# Mutating a minibinder against the chaperone DnaJ

The target was the molecular chaperone DnaJ from Streptomyces, or possibly one domain of it.

Target sequence: MELVPGEYEFTCDECNGDGSVQVIRADDNDEAERVWDRCDDCHGEGTMRVDEEEAAEMIEDGGRTPIRTPVS

Starting binder sequence: SLKDLIMLKTLKIIVNFLRNVQRKIKFMSMEEVLKNLKKAKEKLKYLRIQKEKMKNEDVKILIGQASRLASITVRMLIRARKAIREAENQ

Predicted structure:
């Protein structure tokens, strides 16, 4: 897929736009611990801004629709 | 439940696959790595949909962790491919 060059914005579907997710960490006592952490896919923003090459991947393989596209 | 056990087994297979990709990336072309990571990402996407029907919260969280790792890795490799292409450009 060839997309117009520029910035595309998607809602982060790994955190569903919340910017935060739960993770499981092992502590030093070998106990699994559930903690809230910043979504590491979107860095806490809840959205992702990507270039046209990454956007093509998200659309073609991920079936996603951007919430913002480049306009000229 | 039996569904939870199957999900944990499938998750372990995916995590082992991701670990193997990390170890063997130097023996694979970037396109081959991307192809295999996309397959893993699709499997994780399927598991994320199915996990909403599961009662084991730890399984849901672990699927999410693996899914995010796969997503980040794919995007990093796409960026690297672009950077390499641009460095080779005249």

All structures and binding effects described here were predicted by computation, and none was measured.

## 1. I72K

In silico, I72K raised affinity relative to the starting design, and the variant became the current lead. In binder helix 3, isoleucine had rested against target D40 and D41, whereas lysine only grazed D41.

The benefit may have arisen in binder helix 2. There K41 replaced K38 in salt bridges to target E57 and D61, and R48 settled against target D13, although K45 lost its hydrogen bond to the backbone of target G62.

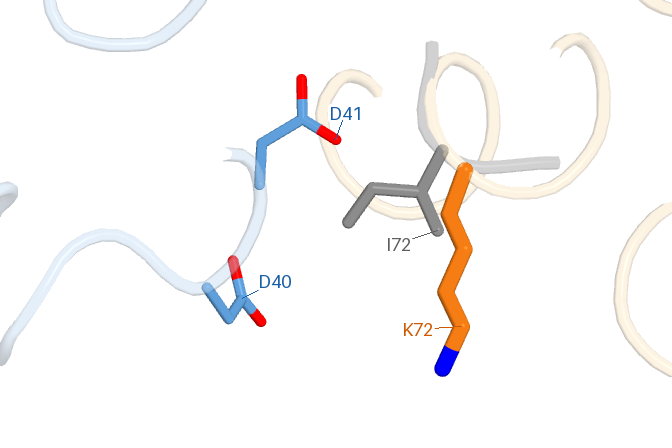
I72K beside target D40 and D41, with the old side chain in gray, the new one in orange and target residues in blue. In every panel, a dashed line is a polar contact in that particular model; the description keeps to bonds found in a majority of the models.

## 2. K41R, L62Y and S67N

The K41R, L62Y and S67N variant was predicted to bind far more weakly than the current lead and was discarded. Arginine at position 41 kept the salt bridge to target E57 but released D61, and binder R48 lost its bridges to target D13 and E14. In helix 3, Y62 still lay against target I24, and N67 still hydrogen-bonded to target E14. Poorer charge pairing along helix 2 was a likely cause, though no single mutation could be blamed.

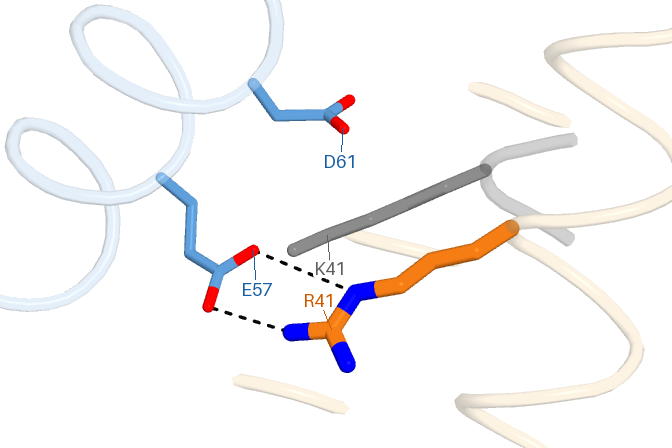
K41R with target E57 and D61.

## 3. D58E, L62M and R75Y

The modelled interface after D58E, L62M and R75Y was far less stable, so the current lead stood. In helix 3, D58 and L62 had both touched target I24, with D58 also pairing with target R34. Binder R75 had held target D41 by a salt bridge and a hydrogen bond to its backbone, while leaning on M48 and E54. Tyrosine could not supply that charge, but the variant had no reliable bound structure in which to examine the loss.

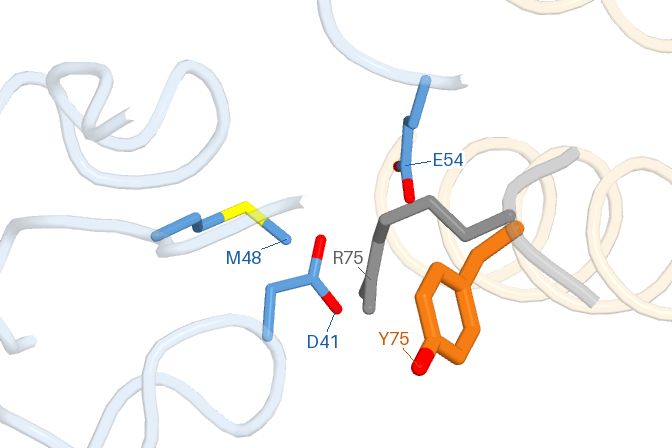
R75Y with target D41, M48 and E54.

## 4. R48K

By calculation, R48K left affinity about the same, and it was not adopted. The helix 2 arginine had bridged target D13 and E14, while lysine reached only D13. Binder R68 also lost a backbone hydrogen bond to target E14. A positive charge near this acidic pair seemed sufficient, even without arginine's broad guanidinium group.

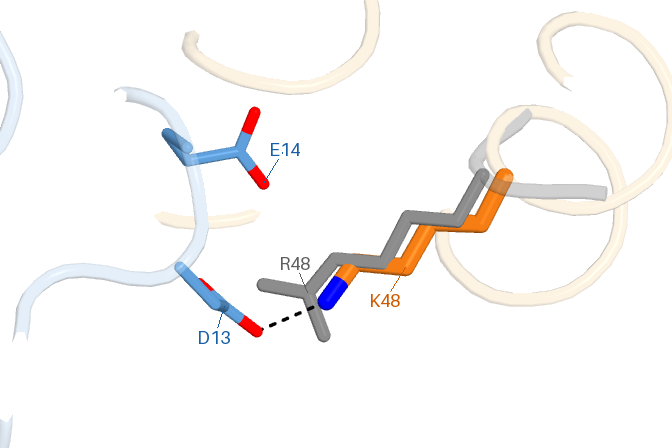
R48K with target D13 and E14.

## 5. L44I, I61N and R68K

The variant carrying L44I, I61N and R68K was expected to bind much more weakly than the current lead and was set aside. L44 in helix 2 had only brushed target E14. In helix 3, however, I61 had nestled among target Q22, V23, I24 and R34, and R68 had lain across target E14 and V21 while pairing with D40. No dependable binding geometry emerged. A polar amide in a largely nonpolar contact, or the shorter reach of lysine, could have been responsible.

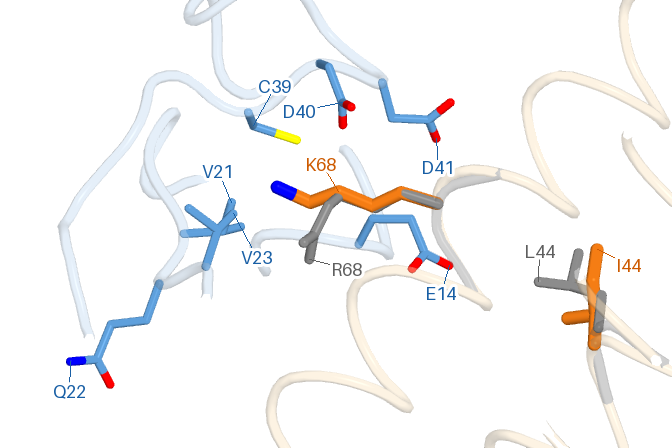
R68K and L44I, laid onto the earlier design's pose, near target E14, V21 and D40.

## 6. K45E, D58M and I61E

After K45E, D58M and I61E, the computed interface was much less stable, and the mutations were dropped. The binder could not be placed with confidence. K45 in helix 2 had made only glancing contact with target D61, but D58M removed the partner of target R34, and I61E put a charge where isoleucine had covered target V23 and I24. New glutamates probably also suited this acidic target poorly.

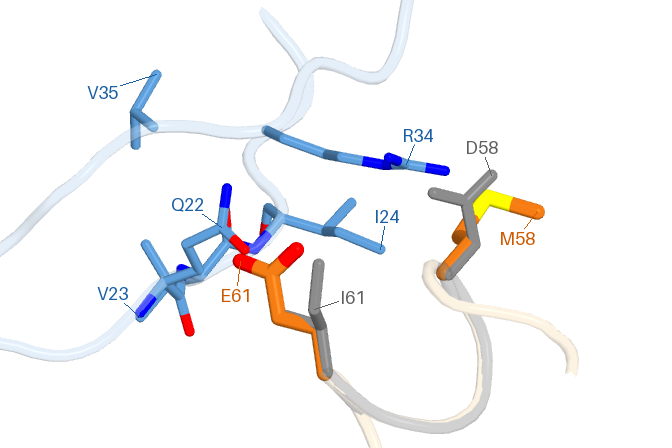
I61E and D58M, superimposed on the earlier design's pose, near target Q22, V23, I24 and R34.

## 7. E52M, D58A and K72I

Together, E52M, D58A and K72I raised the predicted affinity, and this variant became the current lead. The restored I72 again lay against target D40 and D41. Alanine at position 58 gave up the salt bridge to target R34 and scarcely reached I24, while binder S71 lost its packing against target E14. Binder position 52, in helix 2, had no lasting target contact before or after. Renewed packing at 72 or an effect of methionine on the fold may have outweighed the losses.

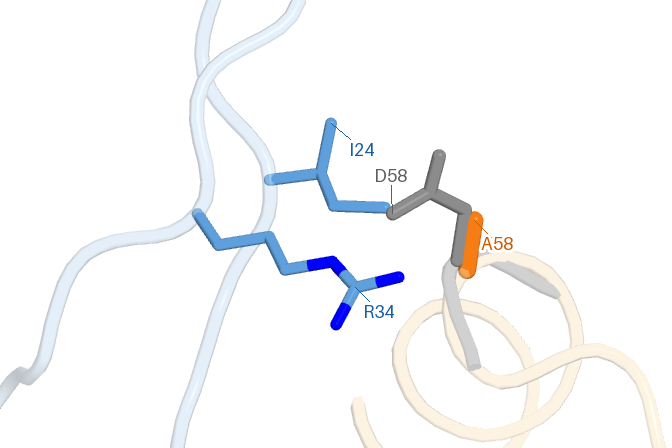
D58A with target I24 and R34.

## 8. Q50M

The Q50M variant was predicted to bind on par with the current lead and was not retained. Neither glutamine nor methionine at this helix 2 position engaged the target steadily, which presumably explained the tolerance. Binder K41 gained packing against target D61 without evident benefit.

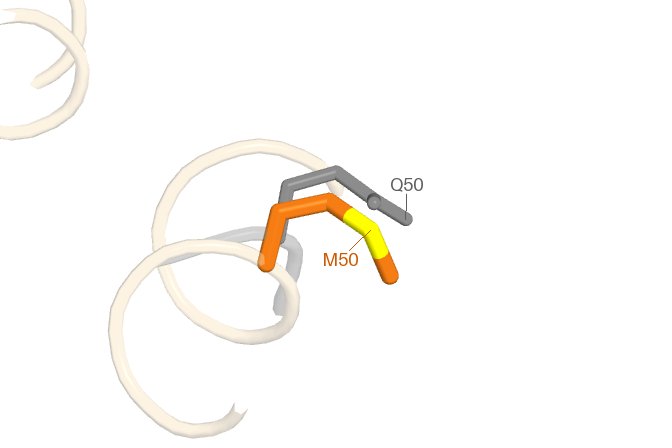
Q50M, with no target residue close enough to be drawn.

## 9. A80K

The interface after A80K was about as stable as before in the model, so the current lead was unchanged. Although it lay in helix 3, position 80 made no persistent target contact with either side chain. Added positive charge apparently offered little without a partner, and new packing of binder K41 against target D61 and binder S71 against target E14 brought no clear gain.

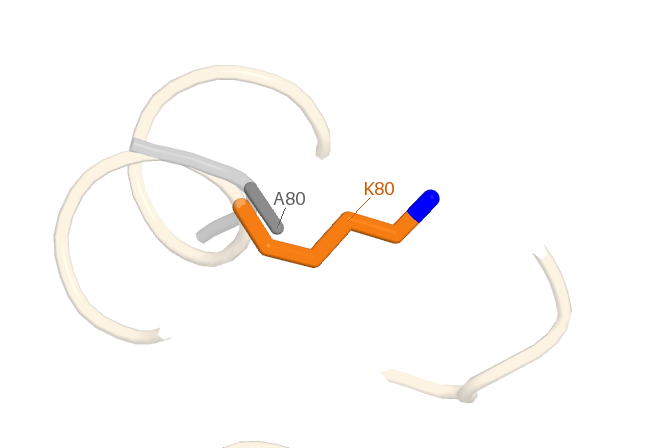
A80K, with no target residue near enough to show.

## 10. T10I, A58D and E86I

In silico, T10I, A58D and E86I increased affinity, and all three were carried into the current lead. Aspartate at position 58 recovered its contact with target I24 and its salt bridge to R34, while binder I72 slipped off target D40. Positions 10, in helix 1, and 86, in helix 3, had no steady target contact in either form.

The recovered ion pair was a plausible contributor. However, variant 7 had improved while losing it, so indirect effects of the new isoleucines were also possible.

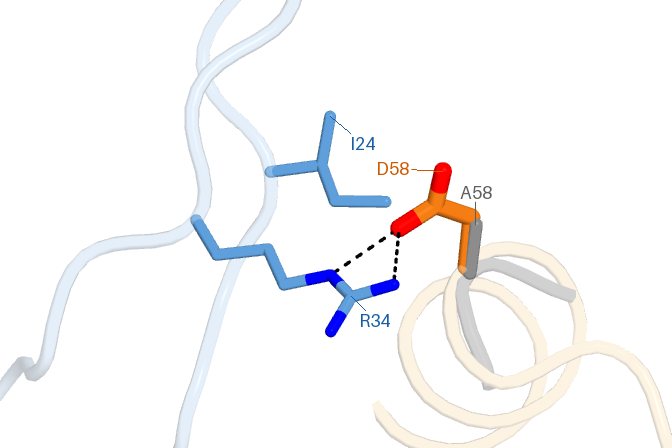
A58D with target I24 and R34.

## 11. E57D

The E57D variant was expected to show far weaker binding than the current lead and was rejected. Binder E57, in helix 3, had rested on target R34, which aspartate, one methylene shorter, hardly reached. Farther away, binder K41 lost its bridges to target E57 and D61, and binder R48 its bridge to target D13. New contacts from binder K38 to target E57 and binder I72 to target D40 evidently did not compensate. With charge conserved, side-chain length appeared to influence how the whole binder was seated.

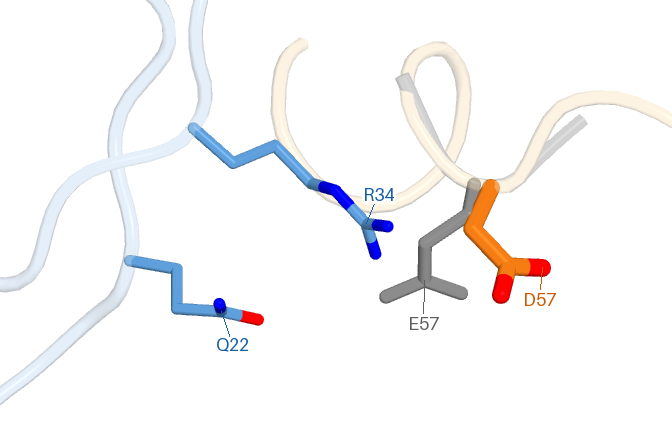
Binder mutation E57D with target Q22 and R34.

## 12. R48H, S67Y and R81H

With R48H, S67Y and R81H, the predicted interface was far less stable, and the current lead was kept. R48 had paired with target D13 and E14. In helix 3, R81 had paired with target E53 and E57, and S67 had hydrogen-bonded to target E14. Histidine, mostly uncharged at neutral pH, probably replaced arginine poorly, and tyrosine may have crowded target E14, but there was no trustworthy complex to confirm either idea.

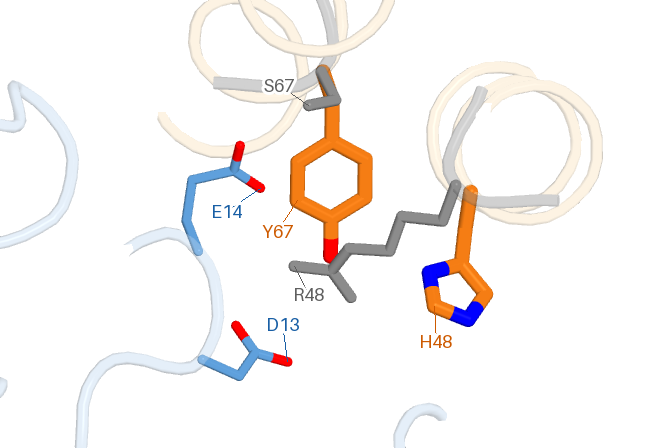
R48H and S67Y with target D13 and E14.

## 13. I61V, S71N and I78K

I61V, S71N and I78K, all in helix 3, lowered the computed affinity and were not kept. V61 retained the same target neighbours as isoleucine, and N71 preserved the hydrogen bond to target D41 while adding packing. K78 formed a salt bridge to target E57 but no longer lay against E53 or E57, keeping only its packing with E54.

Elsewhere, binder K41 and K82 lost bridges to target D61 and E52, respectively, and binder R68 lost its backbone hydrogen bond to target E14. The new ion pair seemed too little to offset these scattered losses.

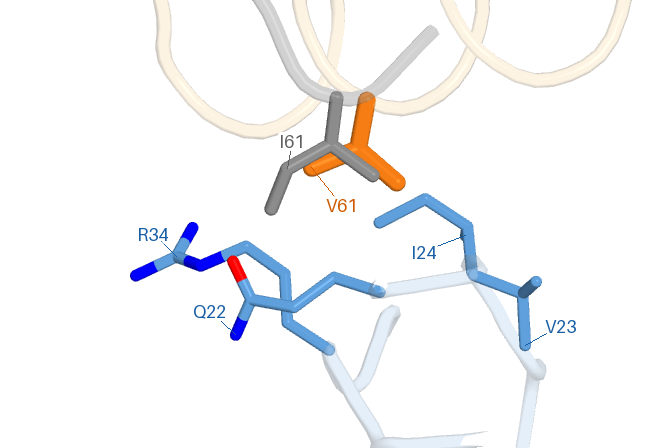
I61V with target Q22, V23, I24 and R34.

## 14. I6N

The I6N variant was modelled as binding much more weakly than the current lead and was discarded. Neither residue at this helix 1 position made a stable target contact. Nevertheless, the bridges to target E57 and D61 passed from binder K41 back to K38, and binder R48 lost its bridge to target D13, though binder S71 gained packing with target E14. Asparagine may have disturbed hydrophobic packing between the binder's helices and thereby shifted helix 2.

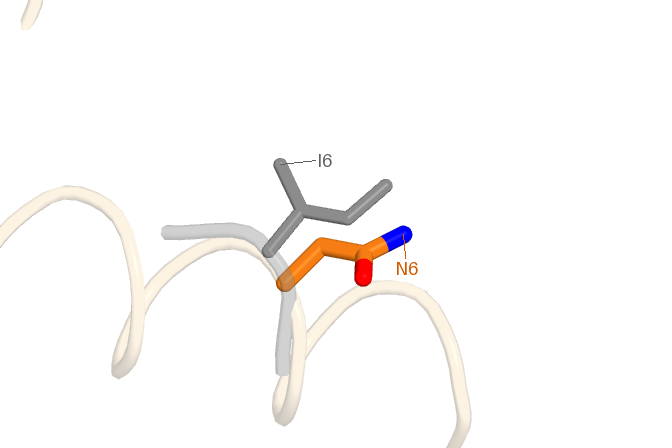
I6N, with the old binder laid onto the new pose and no target residue close enough to be drawn.

## 15. E57D, I61N and Q65F

The interface after E57D, I61N and Q65F was computed to be far less stable, leaving the current lead in place. No convincing bound arrangement was found. Q65, in helix 3, had touched target V23 and hydrogen-bonded to the backbone of I24, a bond that a phenyl ring could not make. I61N removed a hydrophobic side chain from the same target strand. Because E57D alone had been very damaging, the cost of the other two remained unknown.

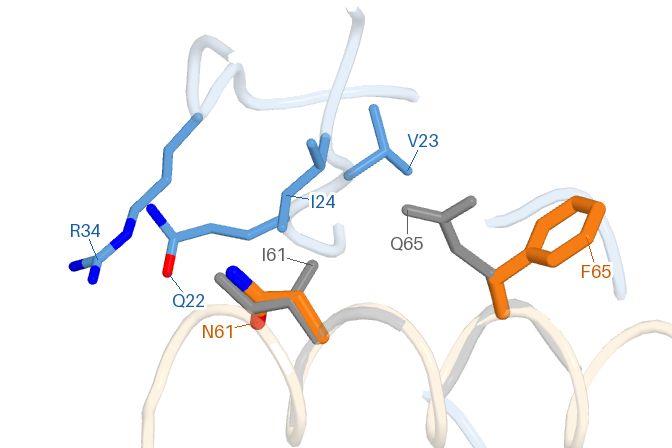
I61N and Q65F, overlaid on the earlier design's pose, with target Q22, V23, I24 and R34.

## 16. I78V

By calculation, I78V did not appreciably alter affinity, and isoleucine was retained. Valine sat against target E53, E54 and E57 just as isoleucine had. Either branched side chain seemed able to cover the nonpolar stems of these helical glutamates.

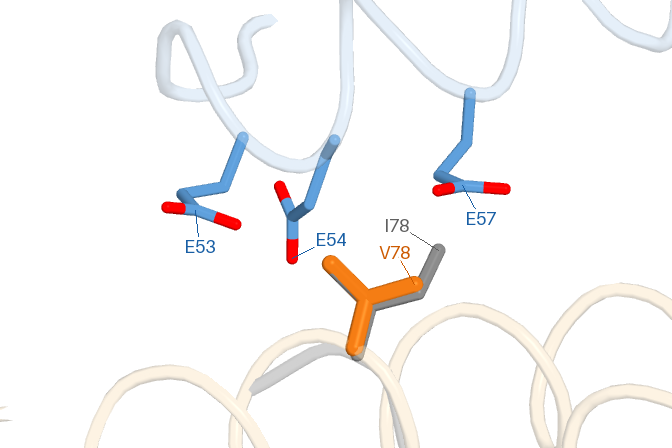
I78V with target E53, E54 and E57.

## 17. R68F

The R68F variant was predicted to bind far more weakly than the current lead and was not adopted. Arginine had combined a salt bridge to target D40, a backbone hydrogen bond to E14, and packing against E14, V21 and D40. With phenylalanine, the binder had no well-defined position on the target. This single mutation suggested that bulk could not replace a long, flexible, positively charged side chain between these acidic loops.

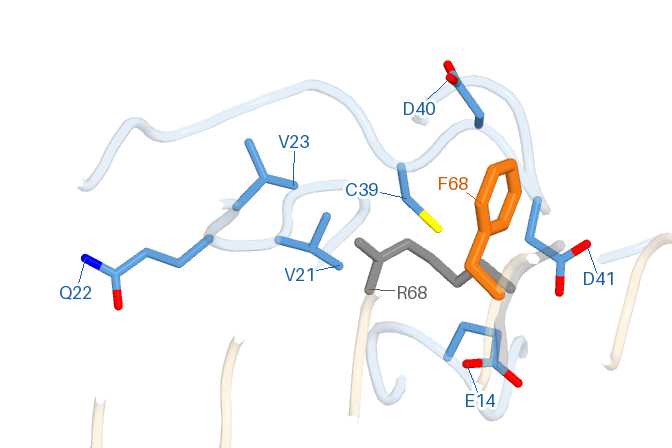
R68F near target E14, V21, D40 and D41.

## The resulting design and the target's preferences

Variant 10 was the best design overall, with a confidently modelled interface and far better predicted binding than the start.

Final binder sequence: SLKDLIMLKILKIIVNFLRNVQRKIKFMSMEEVLKNLKKAKEKLKYLRIQKMKMKNEDVKILIGQASRLASITVRMLIRARKAIRIAENQ

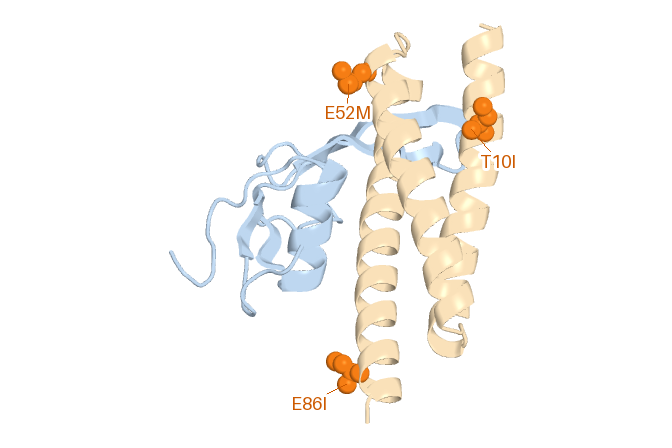
The whole final complex, with the target in pale blue, the binder in pale orange and side chains that differ from the start as orange spheres.

Because positions 58 and 72 had reverted, only T10I, E52M and E86I remained. None touched the target steadily or was tested alone, so direct contacts did not explain their benefit.

The predictions favored a binder that met this acidic target with well-placed positive charges. From helix 2, K41 paired with target E57 and D61, and R48, replaceable by lysine, with target D13 and E14. From helix 3, R68 paired with target D40 and R75 with target D41, while R79, R81, K82 and R85 served the target's acidic stretch from D51 to E57.

The favored design also set hydrophobic I61 and L62 against the target strand around I24, I72 against target D41, and isoleucine or valine at 78 against the target's helical glutamates. Polar Q65, S67 and S71 supplied hydrogen bonds. Beside target R34, the models preferred the full length of glutamate at binder position 57, whereas the salt bridge from D58 appeared dispensable.

The predictions argued most directly against an aromatic replacement for binder R68, a shorter acid at 57, and a polar residue at 6, even though that position lay outside the interface. Polar residues at 61, lysine at 78, arginine at 41, and loss of positive charge at 48, 75 or 81 were also disfavored, but only in combination with other mutations.